Mutating a minibinder against protocatechuate 3,4-dioxygenase subunit alpha

The target, from Streptosporangium, had this sequence: MPAPSLPPTPSQTVGPFFAYALPYAEGPFAVSEDHPDAIELHGRVLDGAGEPVPDALLEICQPGLFGRCPTEADGSYRFRTARPDTYIPLLVFARGLLKPVWTRVYLTGDAPFLAGLDPVRRGTLVASPSGERSYRFDVRLQGDRETVFLHHVPPRG

The starting 92-residue binder had this one: DDEYELAEAVVYPFDDNLFLILITLRNKKDKKKKIHGIVQAYYDEDDGEWKSEPYVHPEYPEEEKKEFKKIVKKVVKKILKEVLKKLKIVPV

Backbone model:
């Protein structure tokens, strides 16, 4: 599988947090094509107007597995990774974000965490099947259908 | 004797057993020289222990990649001790 094409990035689009997240050719491929649990995770990163975000970078993280993929000019991204036990954590870097944001990609809608969200918000965290062993997950950075992003709350003390 | 020191760590506690940590190391003798990388820390249930997996951009020189991996292993143990409390994960 050929590596995604990297768009030209003007120097002014790289902020301090992008220094962690420079793309590289093998980044999207967390597992080999022959991996028995391999899946494709793909989608687009969109802004509040529904327009593609061509200078975003996504990272996935599962125990012992890591993937990194920049968006293409049309906002698209693609990973090959392993089917998760529950969900795939997804970290997103984009110009205009003060910090990267993160979310969870669920393959089904029945996880206990999702039950605490109203149906519209819950739906933003559940990928759609798009083929055999392939799932679509769009990231919407703002707007009515904004992807639910997560953060941790320190213990009260 | 380490050539680099920890300058910044940003922790993403994705779950009780899975963290992603954004690491910046700074050269002790030249503060403009930095190594940026990421470490995944996760609990391996089969081995009964925490594991750390460093990721640094492949285009870094080999000696800097080795230095990153060496220092991060020490730093991650310290960071895990501070974040291994029960955390709430909430929507923004």
């Amino acid at each position: 599988m050929p590596a995604p094409s990297l768009p030209p990035t003007p120097s002014q689009t790289v902020g301090p947090f992008f220094a962690y997240a420079l793309p590289y050719a093998e980044g999207p491929f967390a597992v080999s094509e022959d991996h028995p649990d391999a899946i494709e995770l793909h989608g687009r990163v969109l802004d509040g107007a529904g327009e593609p975000v061509p200078d975003a970078l996504l990272e996935i993280c599962q125990p012992g597995l890591f993937g990194r993929c920049p968006t293409e000019a049309d906002g698209s991204y693609r990973f090959r990774t392993a089917r998760p036990d529950t969900y795939i954590p997804l970290l997103v870097f984009a110009r205009g974000l003060l910090k990267p944001v993160w979310t969870r990609v669920y393959l089904t809608g029945d996880a206990p965490f999702l039950a605490g969200l109203d149906p519209v918000r819950r739906g933003t965290l559940v990928a759609s099947p798009s083929g055999e062993r392939s799932y679509r997950f769009d990231v919407r950075l703002q707007g009515d259908r904004e992807t639910v992003f997560l953060h941790h709350v320190p213990p009260r003390g | 004797d380490d050539e680099y020191e920890l300058a910044e760590a940003v922790v993403y506690p994705f779950d009780d057993n899975l963290f992603l940590i954004l690491i910046t190391l700074r050269n002790k003798k030249d503060k403009k020289k930095k190594i940026h990388g990421i470490v995944q820390a996760y609990y391996d249930e089969d081995d009964g222990e925490w594991k750390s997996e460093p990721y640094v951009h492949p285009e870094y020189p080999e000696e800097e990649k080795k230095e990153f991996k060496k220092i991060v292993k020490k730093v991650v143990k310290k960071i895990l001790k501070e974040v291994l409390k029960k955390l709430k994960i909430v929507p923004v």

The binder laid its strands across a largely nonpolar site that included target Tyr20, Cys61 to Phe66, Pro89 to Phe93, Trp102 and Val148 to Val153. All structures and outcomes here were computed, and none was measured in a laboratory. Each mutant was made from, and compared with, the best design so far, called the reference. Mutated positions always belong to the binder.

1. Ile89→Trp enlarged a strand residue that lay against target Trp102, Leu150 and His152. The modelled interaction got weaker. The tryptophan reached only His152, and binder Leu20 lost target Cys61, so the rigid indole may have fitted poorly.

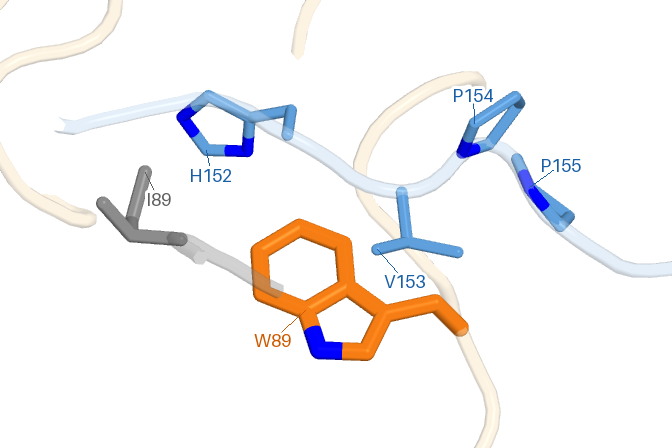
Ile89→Trp near target His152 to Pro155, with the old side chain overlaid in gray, the new one in orange and target residues in blue. Each close-up shows one of several predicted models, with close polar atoms joined by dashes; the text counts only contacts that most of the models share.

2. Phe14→Ile was combined with Ile89→Tyr. Phe14, on the first strand, touched target Cys61, Pro89 and Trp102, and its backbone hydrogen-bonded to Tyr87 and Arg104. The mutant ranked lower. The pose shifted, Ile14 kept only Pro89 and Trp102, and Tyr89 found no lasting partner. Either mutation could have been responsible.

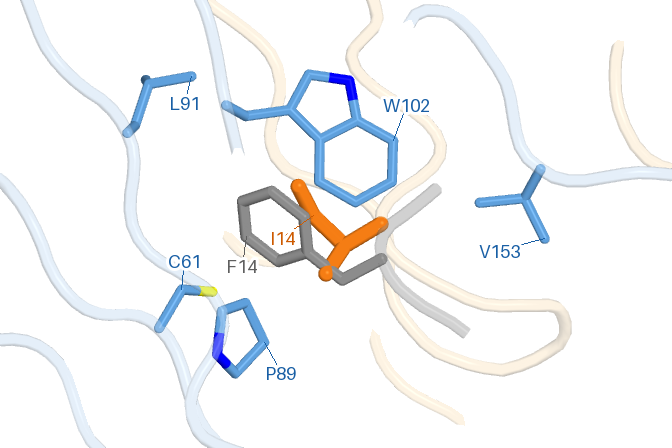
Phe14→Ile among target Cys61, Pro89, Leu91 and Trp102.

3. Glu8→Asp shortened a side chain that hydrogen-bonded to target Tyr20, while Phe14→Trp enlarged the ring beside target Pro89 and Trp102. Predicted affinity fell sharply. No reliable binding pose emerged, so crowding at position 14 and lost reach at position 8 both remained conjectures.

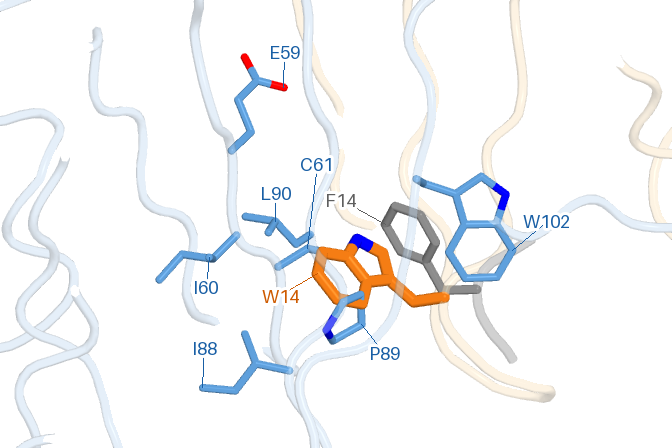
Phe14→Trp, overlaid on the reference pose, near target Cys61, Pro89 and Trp102.

4. Leu20→Arg and Ile38→Glu put charges on neighbouring strands. Both original residues touched target Phe66, and Leu20 also met Cys61. The pair was predicted to be severely damaging. Arg20 formed a salt bridge with target Glu59, and Glu38 with Arg68, but each also sat near the like-charged member of that pair, and three contacts elsewhere disappeared. Repulsion and the cost of stripping water from charges probably outweighed the bridges.

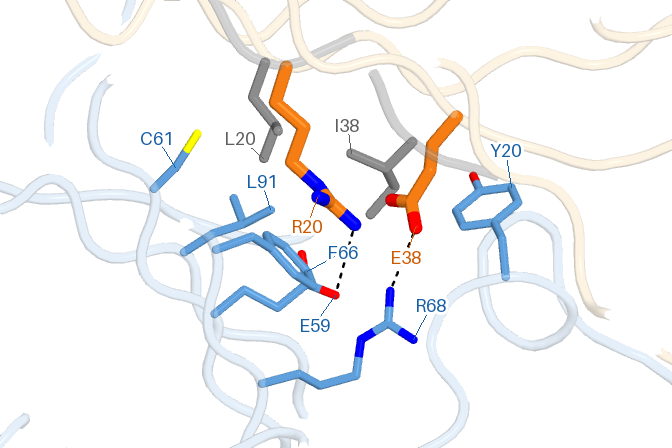
Leu20→Arg and Ile38→Glu facing target Glu59, Phe66 and Arg68.

5. Ile89→Tyr was paired with Pro91→Val, which replaced a residue resting on target Leu117 and Val148. The mutant ranked about level with the reference. Tyr89 held no steady contact and Val91 only grazed target His151. This packing seemed dispensable, which cast suspicion on Phe14→Ile in mutant 2.

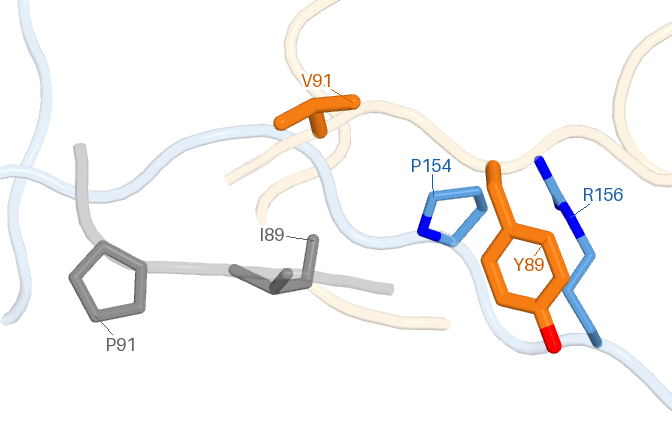
Ile89→Tyr and Pro91→Val near target Pro154 and Arg156.

6. Val92→Leu altered the binder's terminal residue, which paired its backbone with target Phe149 and touched Phe149, Leu150 and His151. Predicted affinity held steady. Leu92 made no persistent contact, suggesting that the chain's tip contributed little.

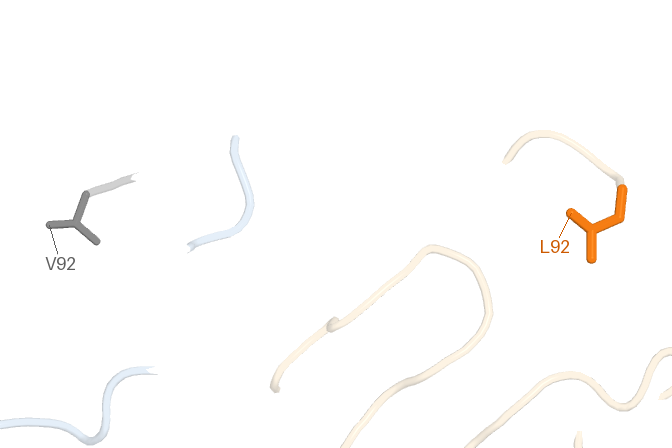
Val92→Leu, with no target residue near enough to draw.

7. Ile89→Met put a flexible chain in place of the branched one against target Trp102, Leu150 and His152. It was predicted to be tolerated, although the pose shifted and Met89 lacked a stable partner. Lost packing at this position therefore did not by itself explain mutant 1.

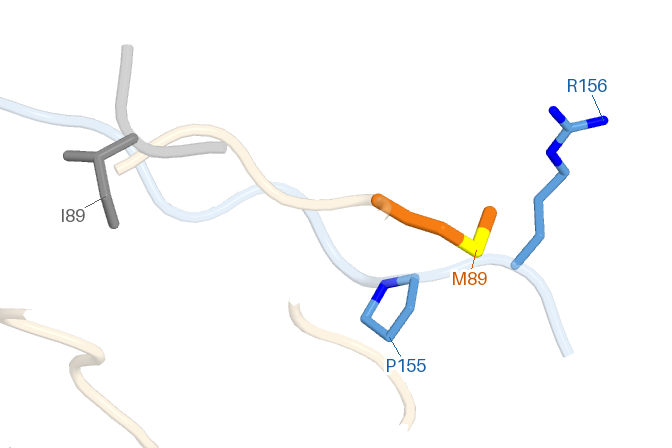
Ile89→Met near target Pro155 and Arg156.

8. His36→Trp widened a strand residue lying on target Ala19 and Tyr20. The modelled interaction was essentially unchanged. Tryptophan touched the same two residues, so there was apparently room for it but nothing more to gain.

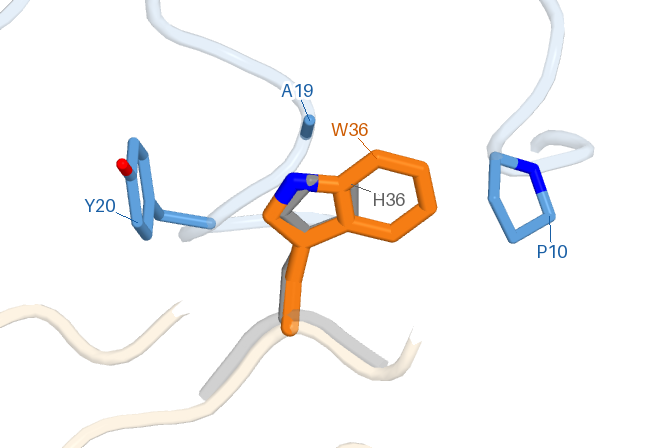
His36→Trp beside target Pro10, Ala19 and Tyr20.

9. Tyr42→Lys removed a strand's aromatic ring from target Pro63 and Gly64. This mutant scored below the reference. Lysine kept only Pro63, and binder Leu18 lost target Pro89. A flat ring probably covered this proline-glycine turn better than a flexible, charged chain.

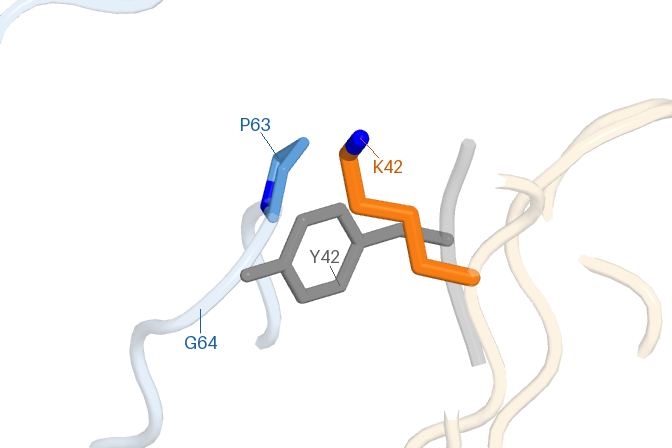
Tyr42→Lys at target Pro63 and Gly64.

10. Ile38→Thr changed a residue on target Phe66, and Leu87→Phe changed a loop residue that just brushed target Pro155. Predicted affinity rose, and the double mutant became the reference. Thr38 still touched Phe66, while Phe87 reached target His152. Binder Val10 and Leu22 picked up target Phe17, and binder Tyr12 hydrogen-bonded to the backbone of target Pro100. The new ring contact may have helped, as may a small polar group near target Glu59, but neither mutation was tested alone.

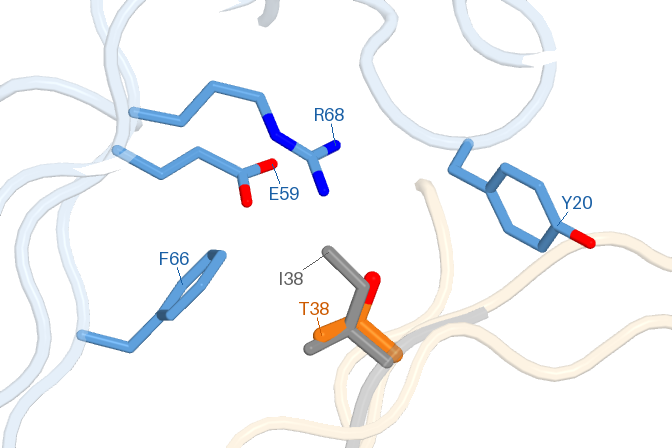
Ile38→Thr among target Tyr20, Glu59, Phe66 and Arg68.

11. Gln40→Met replaced a strand residue that touched target Cys61 and Pro63 and hydrogen-bonded to the backbone of Gln62, Gly64 and Leu65. The modelled interaction got stronger, and this mutation was also carried forward. Met40 gave up those bonds and lay along Cys61, Gln62 and Pro63. Binder Pro13 gained packing and a backbone hydrogen bond with target Trp102, and binder Phe14 traded target Cys61 for Leu90, while the recent Val10 contact and Tyr12 hydrogen bond vanished. Nonpolar packing seemed worth more here than glutamine's bonds, which had to compete with water.

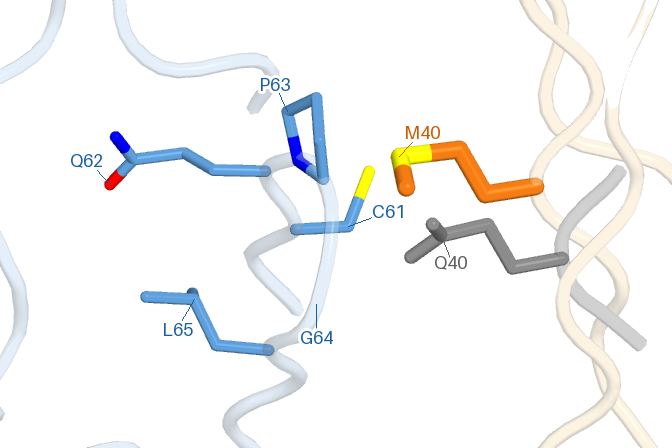
Gln40→Met along target Cys61 to Leu65.

12. Arg26→Gln, in a strand, and Val56→Ile, in a loop, changed residues with no regular target contact. The mutant scored on a par with the reference. Neither replacement engaged the target, which probably explained the result. Binder Lys86 settled on target Pro155, and a hydrogen bond that Thr38 made to target Glu59 in the reference was lost.

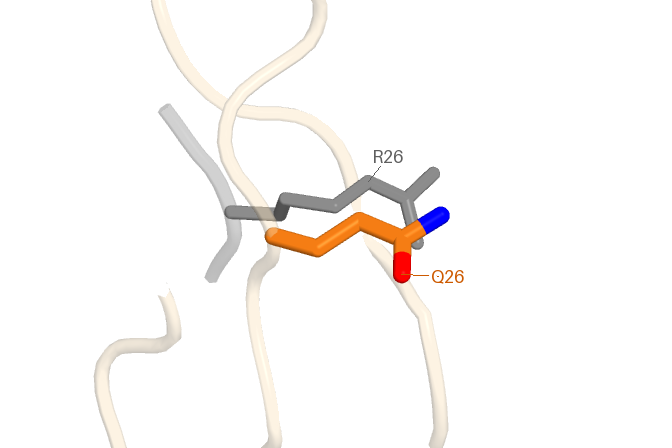
Arg26→Gln, with no target residue within drawing range.

13. Phe14→Trp was combined with Lys88→Pro. Phe14 now nestled among target Tyr87, Pro89, Leu90, Trp102 and Thr103, its backbone bonded to Arg104, and Lys88 paired its backbone with target Val153. The mutant ranked far lower. The binder adopted a different pose, with Trp14 on target Asp55, Ala56 and Phe93 to Arg95, and Pro88 detached. Proline lacks the amide hydrogen used in strand pairing, and tryptophan may have overfilled the pocket, but their effects could not be separated.

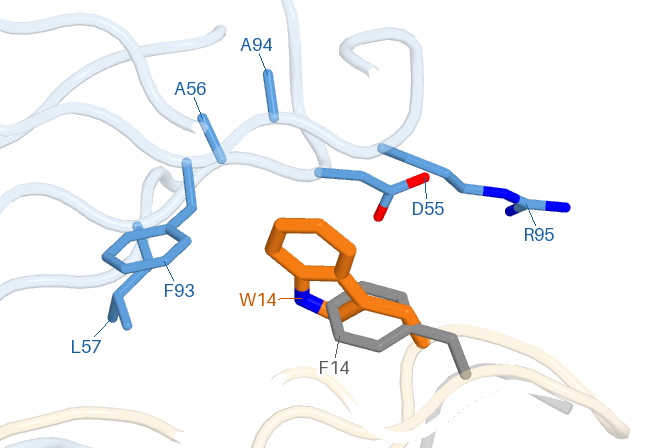
Phe14→Trp near target Asp55, Ala56 and Phe93 to Arg95.

14. Val56→Ile was tried alone, at the loop position that made no lasting target contact. Predicted affinity stayed about the same. Ile56 also remained clear of the target, and the Thr38 bond to target Glu59 again disappeared, apparently at little cost.

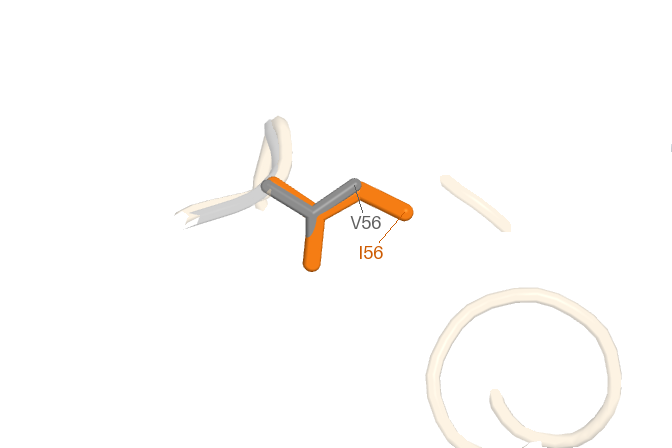
Val56→Ile, with no target residue close enough to show.

15. Lys86→Arg changed a helix residue that skimmed target Val153 to Pro155, and Lys88→Phe changed the residue backbone-paired with Val153. Together they were predicted to be neutral. Arg86 rested on Pro155, and Phe88 kept the pairing while adding side-chain contact with Val153. Binder Val11 gained a backbone bond to target His152, and Thr38 lost its bond to Glu59. Extra contacts at this edge evidently brought no net benefit.

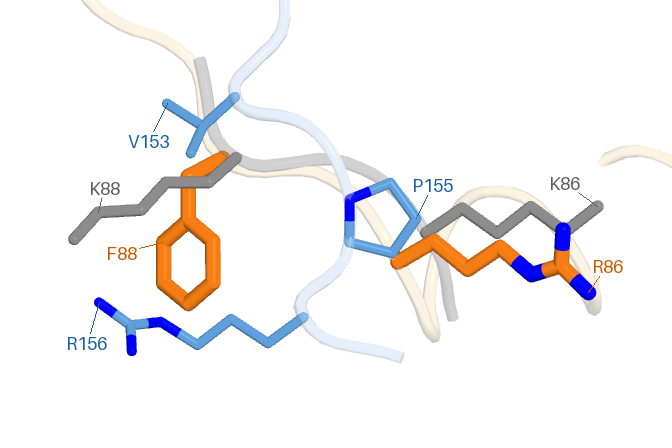
Lys86→Arg and Lys88→Phe near target Val153, Pro155 and Arg156.

16. Phe14→Ile shrank the residue in the pocket by target Trp102, and Lys85→Ile changed a helix residue that lightly touched target Pro155. The modelled interaction got much weaker. Ile85 packed against Pro155. Ile14 kept its backbone bond but lost target Leu90 and Thr103, while binder Tyr12 lost target Pro100 and Pro13 lost Trp102. Gains at binder Ile89 and Pro91 did not compensate. An underfilled pocket was a plausible cause, though Lys85→Ile may have contributed.

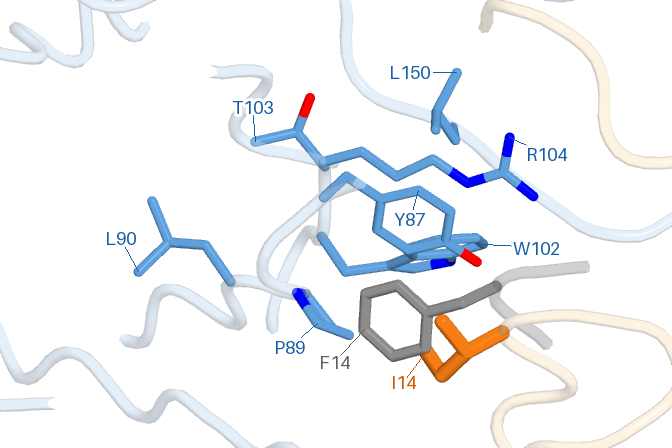
Phe14→Ile among target Tyr87, Pro89, Leu90, Trp102 and Thr103.

The best design was mutant 11, carrying Ile38→Thr, Gln40→Met and Leu87→Phe. It ranked far above the start, and its interface was predicted with confidence.

Its sequence was: DDEYELAEAVVYPFDDNLFLILITLRNKKDKKKKIHGTVMAYYDEDDGEWKSEPYVHPEYPEEEKKEFKKIVKKVVKKILKEVLKKFKIVPV

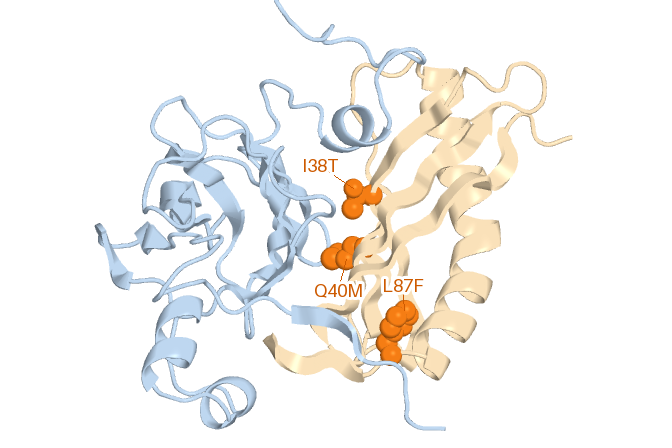
The final complex, with the target in pale blue, the binder in pale orange and the changed side chains as orange spheres.

For this target, the predictions favor phenylalanine at binder position 14, in the pocket by target Pro89 and Trp102 and supported by binder Tyr12 and Pro13. Every mutant with isoleucine or tryptophan there ranked lower, although each carried a second mutation. Around target Cys61 to Phe66, they favor uncharged side chains: leucine at 20, methionine at 40, tyrosine at 42, and threonine at 38, whose predicted gain came jointly with Phe87 against target His152.

In the final model, binder Glu8 and Thr24 also hydrogen-bonded to target Tyr20, and binder residues 88, 90 and 92 paired their backbones with target Val153, His151 and Phe149. That edge accepted several side-chain changes without predicted gain, as did binder positions 26, 36 and 56. The predictions argue against the charged pair at 20 and 38, lysine at 42, tryptophan at 89 and, less certainly, proline at 88.